The target is a Rieske 2Fe-2S domain-containing protein from an Acidobacteriota bacterium.

Target sequence: MSDKRLYKIATKDEIKPGSGKSVNVGRDTIAIFNFDGEFYALDDLCPHRGAPLCEGFLDAGKVFCPWHCFDFNLKTGESETIPSMRVQAYELKIDGDDIYLLY

Starting minibinder: SNLGIDEEEFEAGLTSPEERKVVIAINKLIKALYKNGLLDEESAIKAGEEAGKMLRKGEIKKFKTMRALMEFILQ

The two are predicted to dock like this:
């Protein structure tokens, strides 16, 4: 916790509902999703083949890999389909229209 | 199977909005088979990968029903 910092990564208007956007923070590429007005952050690279999850579609609180039929929970990064597959989930802080990543 | 996906949905499934419906259906079936012990993890991964390849190549329209498609994918 003391080693993490807040990075402004986007504004709410940059990410339409039902969409995702990737940002680079440090050495990681992170996908930020807007699902029904709530924002979530996951590693952008699907662990299977590295597909960009920010390009996946959203449904039922999950993002689906754009290259395969796998899902990842937006809150936890865990896949219900393939339990051994997971991505890192990140904490977001919302301040007005600004979205900050705790990294 | 009786998933109710008709030929028009498969044809339209080559576009982004309709491909979503097919992806969700395939995902649900693989998950159900895995959770009920009818498919191991390696097989579930292979099935999802094969389905994704077929969707991107537009090859799923070669199947008349969702059942035929899933039987092919799951071999």
């Amino acid at each position: 916790m003391s080693d993490k910092r807040l990075y402004k990564i986007a504004t709410k208007d940059e990410i339409k509902p039902g969409s995702g956007k990737s940002v680079n923070v440090g050495r990681d590429t992170i996908a930020i999703f807007n699902f029904d007005g709530e924002f979530y952050a996951l590693d952008d690279l699907c662990p299977h083949r590295g597909a960009p999850l920010c390009e996946g579609f959203l449904d039922a609180g999950k993002v689906f890999c754009p290259w395969h039929c796998f899902d990842f929970n937006l809150k936890t990064g865990e896949s219900e389909t393939i339990p051994s597959m997971r991505v890192q989930a990140y904490e977001l802080k919302i301040d007005g229209d600004d979205i900050y990543l705790l990294y | 199977s009786n998933l109710g996906i008709d030929e028009e949905e498969f044809e339209a499934g080559l576009t982004s909005p309709e491909e979503r419906k097919v992806v969700i259906a395939i995902n649900k079936l693989i998950k159900a088979l895995y959770k009920n012990g009818l498919l191991d993890e390696e097989s579930a991964i292979k099935a999802g990968e094969e389905a994704g390849k077929m969707l991107r190549k537009g090859e799923i329209k070669k199947f008349k029903t969702m059942r035929a498609l899933m039987e092919f994918i799951l071999q």

Every structure and outcome described here is a computational prediction rather than a measurement.

The first mutant, E41A in the binder's third helix, performs about as well in silico as the starting design. The glutamate lies against target I82 and hydrogen-bonds to target S84. Alanine holds neither contact, although binder A44 now reaches I82. The glutamate's interactions therefore look dispensable, but removing them gains nothing, and E41 stays.

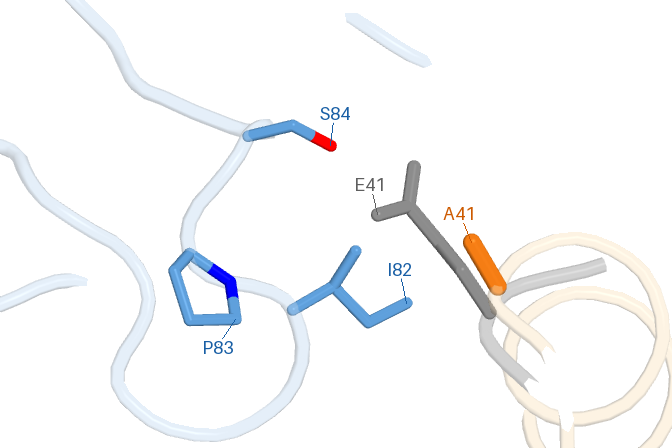
E41A beside target I82, P83 and S84, with the old side chain in gray, the new one in orange and target residues in blue. Each close-up shows one of several predicted models, with close polar atoms joined by dashes; the description keeps to bonds found in a majority of the models.

N27R, in the binder's second helix, underperforms the starting design in silico. The asparagine sits against target F64 and D71 and hydrogen-bonds to target T81 and the backbone of C69. With arginine the binder cannot be placed reliably, so there are no new contacts to inspect. A long, charged side chain may simply fit this site poorly.

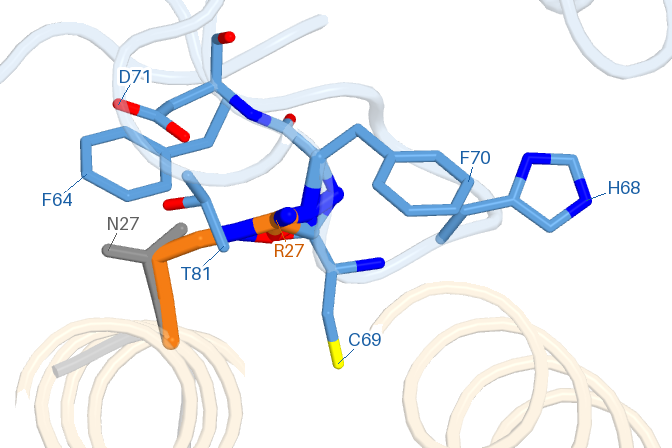
N27R among target F64, H68, C69, F70, D71 and T81.

With E49A in helix 3, performance in silico is essentially unchanged. The glutamate contacts target H48 and H68, hydrogen-bonds to H48 and forms a salt bridge with target R49. Alanine retains only the H68 contact, while binder G48 gains a backbone-to-backbone hydrogen bond with target C69. Losses and gains may roughly cancel, and the substitution is not kept.

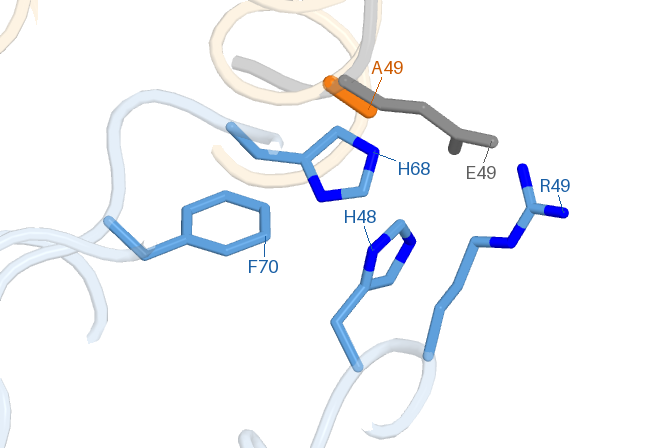
E49A with target H48, R49, H68 and F70.

I24K in helix 2 comes out level with the starting design. Lysine preserves the isoleucine's contacts with target F57, D59 and F64 and adds a salt bridge to D59. A new charge pair often does little more than repay the cost of shedding water, which could be the case here. I24 is retained.

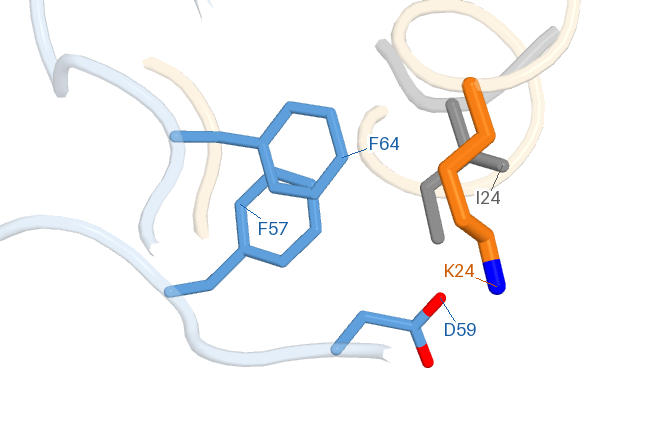
I24K next to target F57, D59 and F64.

The helix 3 substitution E49S outperforms the starting design in silico, making this mutant the best design so far. Serine gives up the hydrogen bond to target H48 and the salt bridge to target R49, and only grazes target H48, H68 and F70. Binder G48 again gains the backbone hydrogen bond to target C69. A short side chain may let the helix settle closer, but alanine allows the same bond without benefit, so the contacts do not explain serine's advantage.

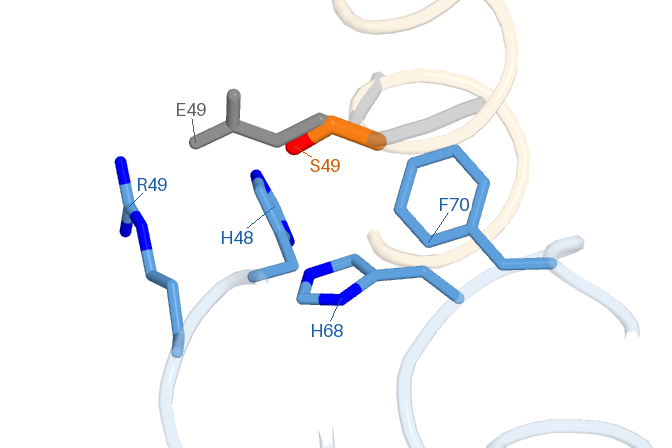
E49S alongside target H48, R49, H68 and F70.

I45K, one turn back along helix 3, underperforms the best design so far by a wide margin in silico. The isoleucine rests on target I82 and M85, and with lysine there is no dependable model of the complex. The likely problem is that a charge is being placed against a hydrophobic patch.

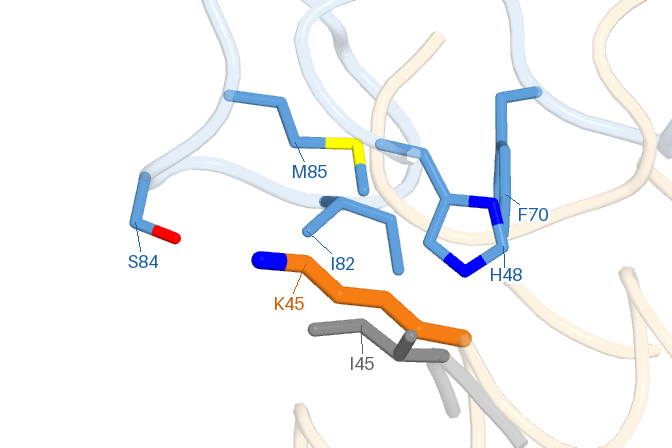
I45K, overlaid on the earlier design's pose, with target H48, F70, I82, S84 and M85.

In silico, E41L in helix 3 severely underperforms the best design so far. Where the glutamate touches target I82 and hydrogen-bonds to target S84, the leucine mutant gives no trustworthy binding arrangement. Alanine is tolerated here in the starting design, so losing the glutamate is probably not the whole cause. Leucine's branched, nonpolar bulk may be a poor fit beside this loop.

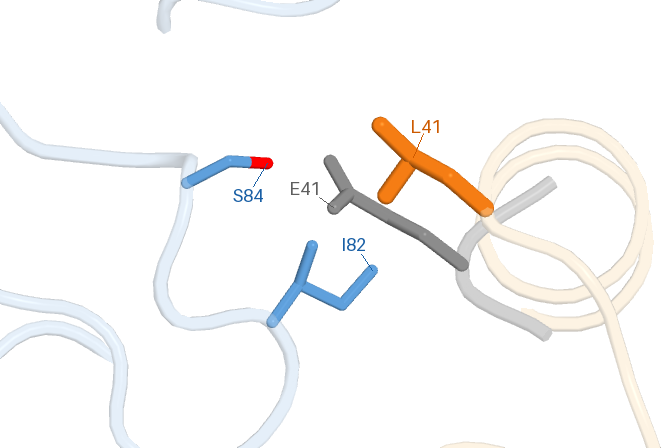
E41L near target I82 and S84.

G48S in helix 3 makes no appreciable difference in silico. Serine keeps the glycine's backbone hydrogen bond to target C69 and adds packing against C69 and F70, while binder I45 also reaches target F70. There appears to be room for a side chain, though a small polar one may bury too little to matter. It is not carried forward.

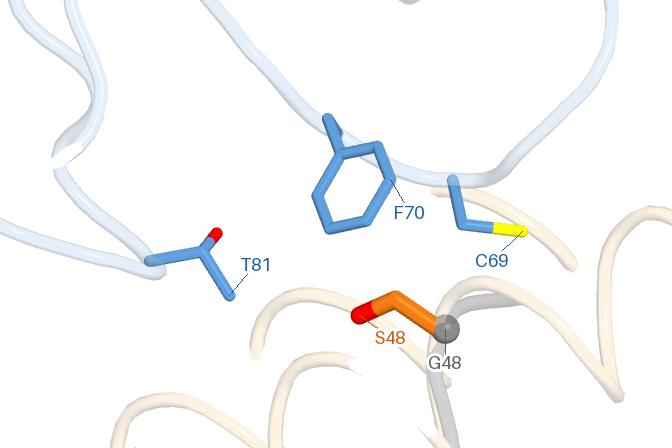
G48S with target C69, F70 and T81.

G48L, at the same position, outperforms the best design so far in silico and joins E49S. The backbone hydrogen bond to target C69 disappears, but leucine nestles against target C69, F70 and I82, and binder I45 picks up F70. Helix 2 pays a price: binder I24 leaves target F64, I26 leaves target C69, and N27 loses a hydrogen bond to target D71. Covering the hydrophobic patch more fully than serine can seems to outweigh these losses.

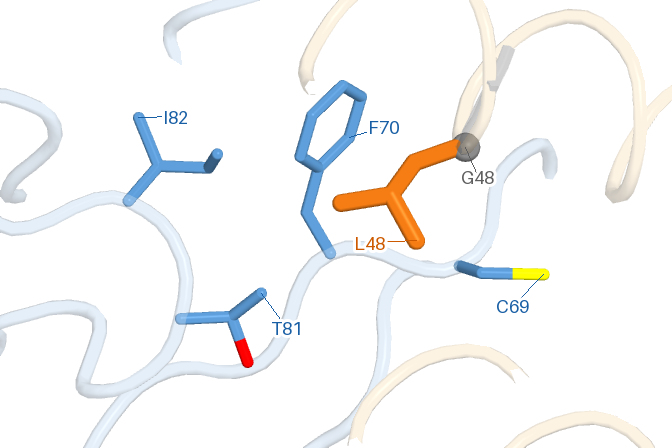
G48L among target C69, F70, T81 and I82.

G52N, a turn further along helix 3, underperforms the best design so far heavily in silico. The glycine only brushes target W67, H68 and C69. Asparagine contacts H68 and C69 and hydrogen-bonds to the W67 backbone, but binder L48 loses its packing against C69, as does binder R56 against W67. The new polar contact may come at the expense of more useful neighboring ones.

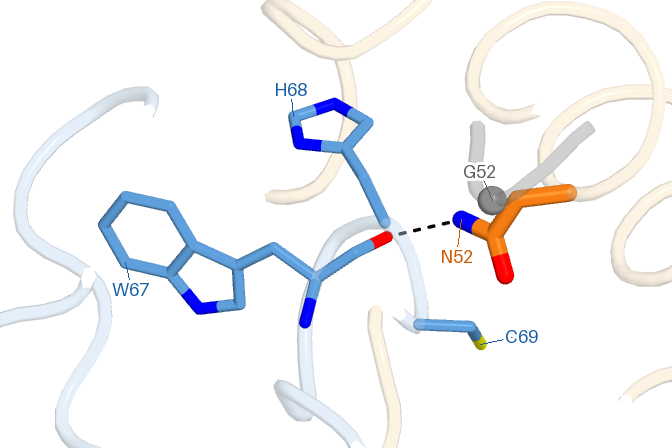
G52N beside target W67, H68 and C69.

The helix 2 mutant Y34G outperforms the best design so far in silico, and the substitution is carried forward. The tyrosine leans on target P83, whereas glycine makes no lasting contact. Elsewhere, binder N27 gains packing against target T81, and binder E41 gains a hydrogen bond to the backbone of target S84. Removing the ring plausibly lets both helices sit more comfortably against this loop.

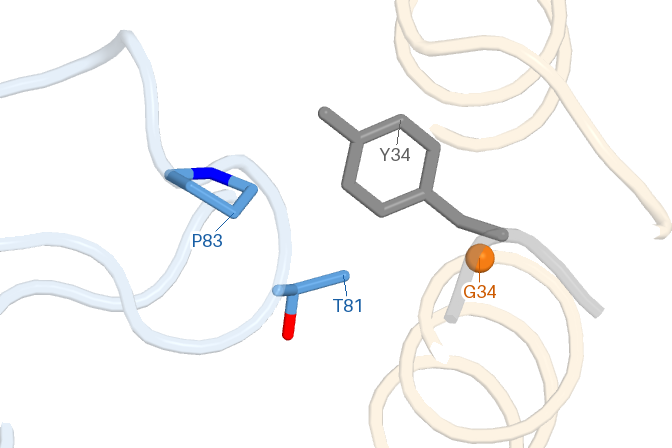
Y34G with target T81 and P83.

K21D in helix 2 outperforms the best design so far in silico and is adopted. Neither lysine nor aspartate makes a persistent contact with the target. Binder E19 now meets target F57, R20 hydrogen-bonds to the backbone of target L58, and I26 returns to target C69. Meanwhile binder I24, I30 and S49 lose contact with target F57, T81 and H68, respectively. The effect seems indirect, perhaps through a change in the helix's electrostatics or seating.

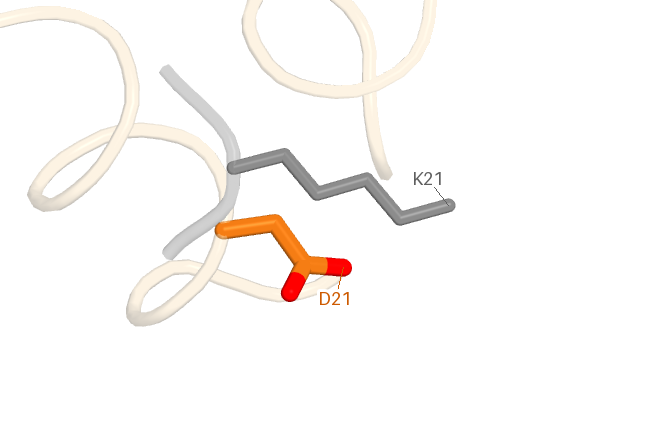
K21D, with no target residue close enough to be drawn.

Substituting N27I in helix 2 gives a mutant that underperforms the best design so far in silico. The asparagine by now contacts target F64, D71 and T81, with hydrogen bonds to D71, T81 and the C69 backbone. Isoleucine keeps only a contact with T81, and binder E19, I24 and I26 each lose a contact, although I24 regains target F57. It apparently removes the polar network without supplying enough packing in return.

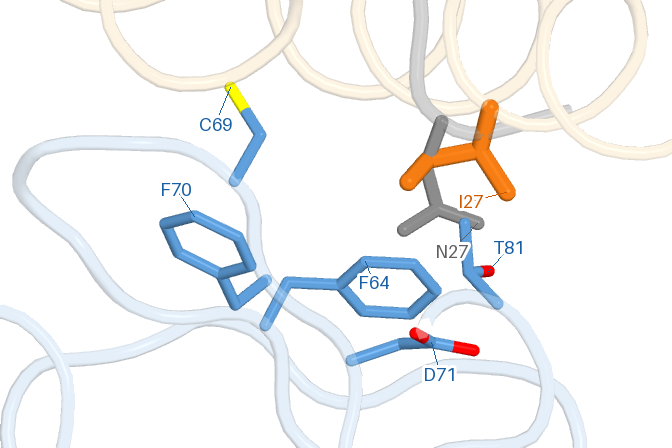
N27I among target F64, C69, F70, D71 and T81.

G52I in helix 3 roughly matches the best design so far in silico. Isoleucine turns the glycine's glancing contacts with target H68 and C69 into proper packing, with mixed gains and losses elsewhere. Unlike asparagine, it costs binder L48 and R56 nothing, which suggests that size alone is not the difficulty at this position. G52 remains.

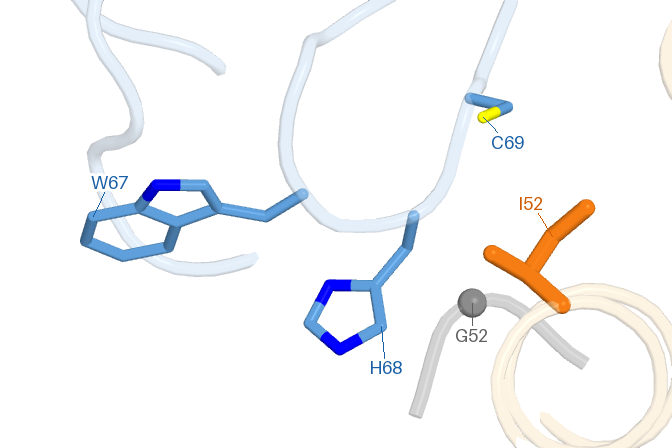
G52I next to target W67, H68 and C69.

N27F in helix 2 performs on a par with the best design so far. The asparagine's hydrogen bonds are gone, but the ring spreads across target K62, F64, D71, E80 and T81. Broad packing can apparently stand in for the polar network, which isoleucine's limited contact cannot. With no net gain, N27 is kept.

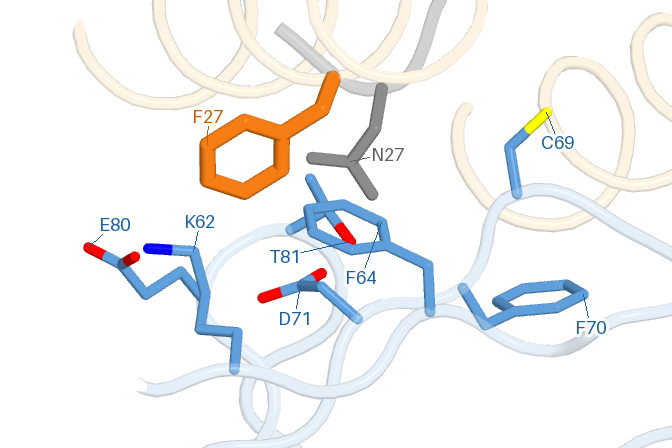
N27F with target K62, F64, C69, F70, D71, E80 and T81.

The helix 3 mutant I45E underperforms the best design so far in silico. The isoleucine lies against target F70, I82 and M85. Glutamate keeps F70 and meets target H48 but abandons I82 and M85, and binder N27 loses its hydrogen bond to target D71. Taken with the lysine result, this suggests that the patch disfavors a charge of either sign.

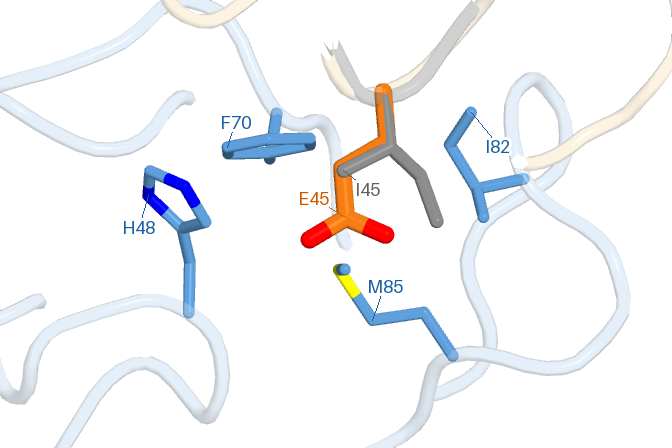
I45E beside target H48, F70, I82 and M85.

The best design overall is K21D+Y34G+G48L+E49S. It far outperforms the starting design in silico, and its interface is predicted with confidence.

Final sequence: SNLGIDEEEFEAGLTSPEERDVVIAINKLIKALGKNGLLDEESAIKALSEAGKMLRKGEIKKFKTMRALMEFILQ

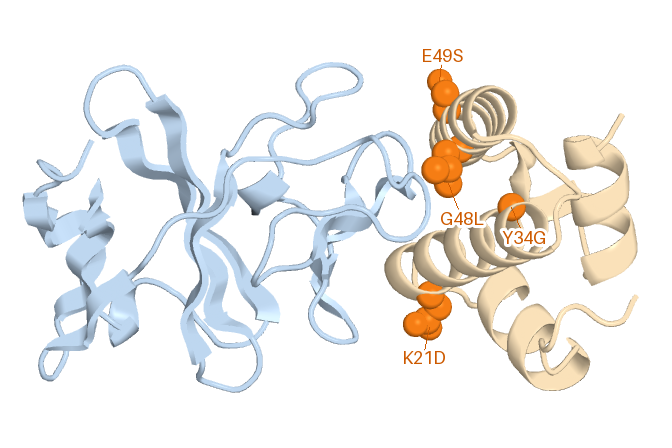
The whole final complex, with the target in pale blue, the binder in pale orange and the side chains that differ from the start as orange spheres.

The predictions favor a binder that lays two helices across the target's strands and adjoining loops. On helix 3, they favor substantial aliphatic side chains at binder positions 45 and 48, where isoleucine and leucine together cover target C69, F70, I82 and M85. Binder E41 and R56 flank this core with hydrogen bonds to target S84 and the W67 backbone, although alanine can replace E41 in the starting design.

On helix 2, binder V23, I24 and I26 provide nonpolar cover for target F57, F64 and C69. Binder E19 and R20 meet target F57 at one end, and K31 and K35 form salt bridges with target E80 at the other. Of these, only position 24 is tested, and it accepts lysine. Binder position 27 does best with either an asparagine that hydrogen-bonds to target C69, D71 and T81 or a phenylalanine that packs broadly. Around these anchors, the predictions favor glycine at binder position 34, serine at 49 and aspartate at 21, none of which makes much direct contact.

The binder substitutions to avoid are a charged residue at 45, arginine or isoleucine at 27, leucine at 41 and asparagine at 52. An added salt bridge or hydrogen bond is no guarantee of better predicted binding. The models instead favor covering the target's hydrophobic patch and trimming selected side chains around it.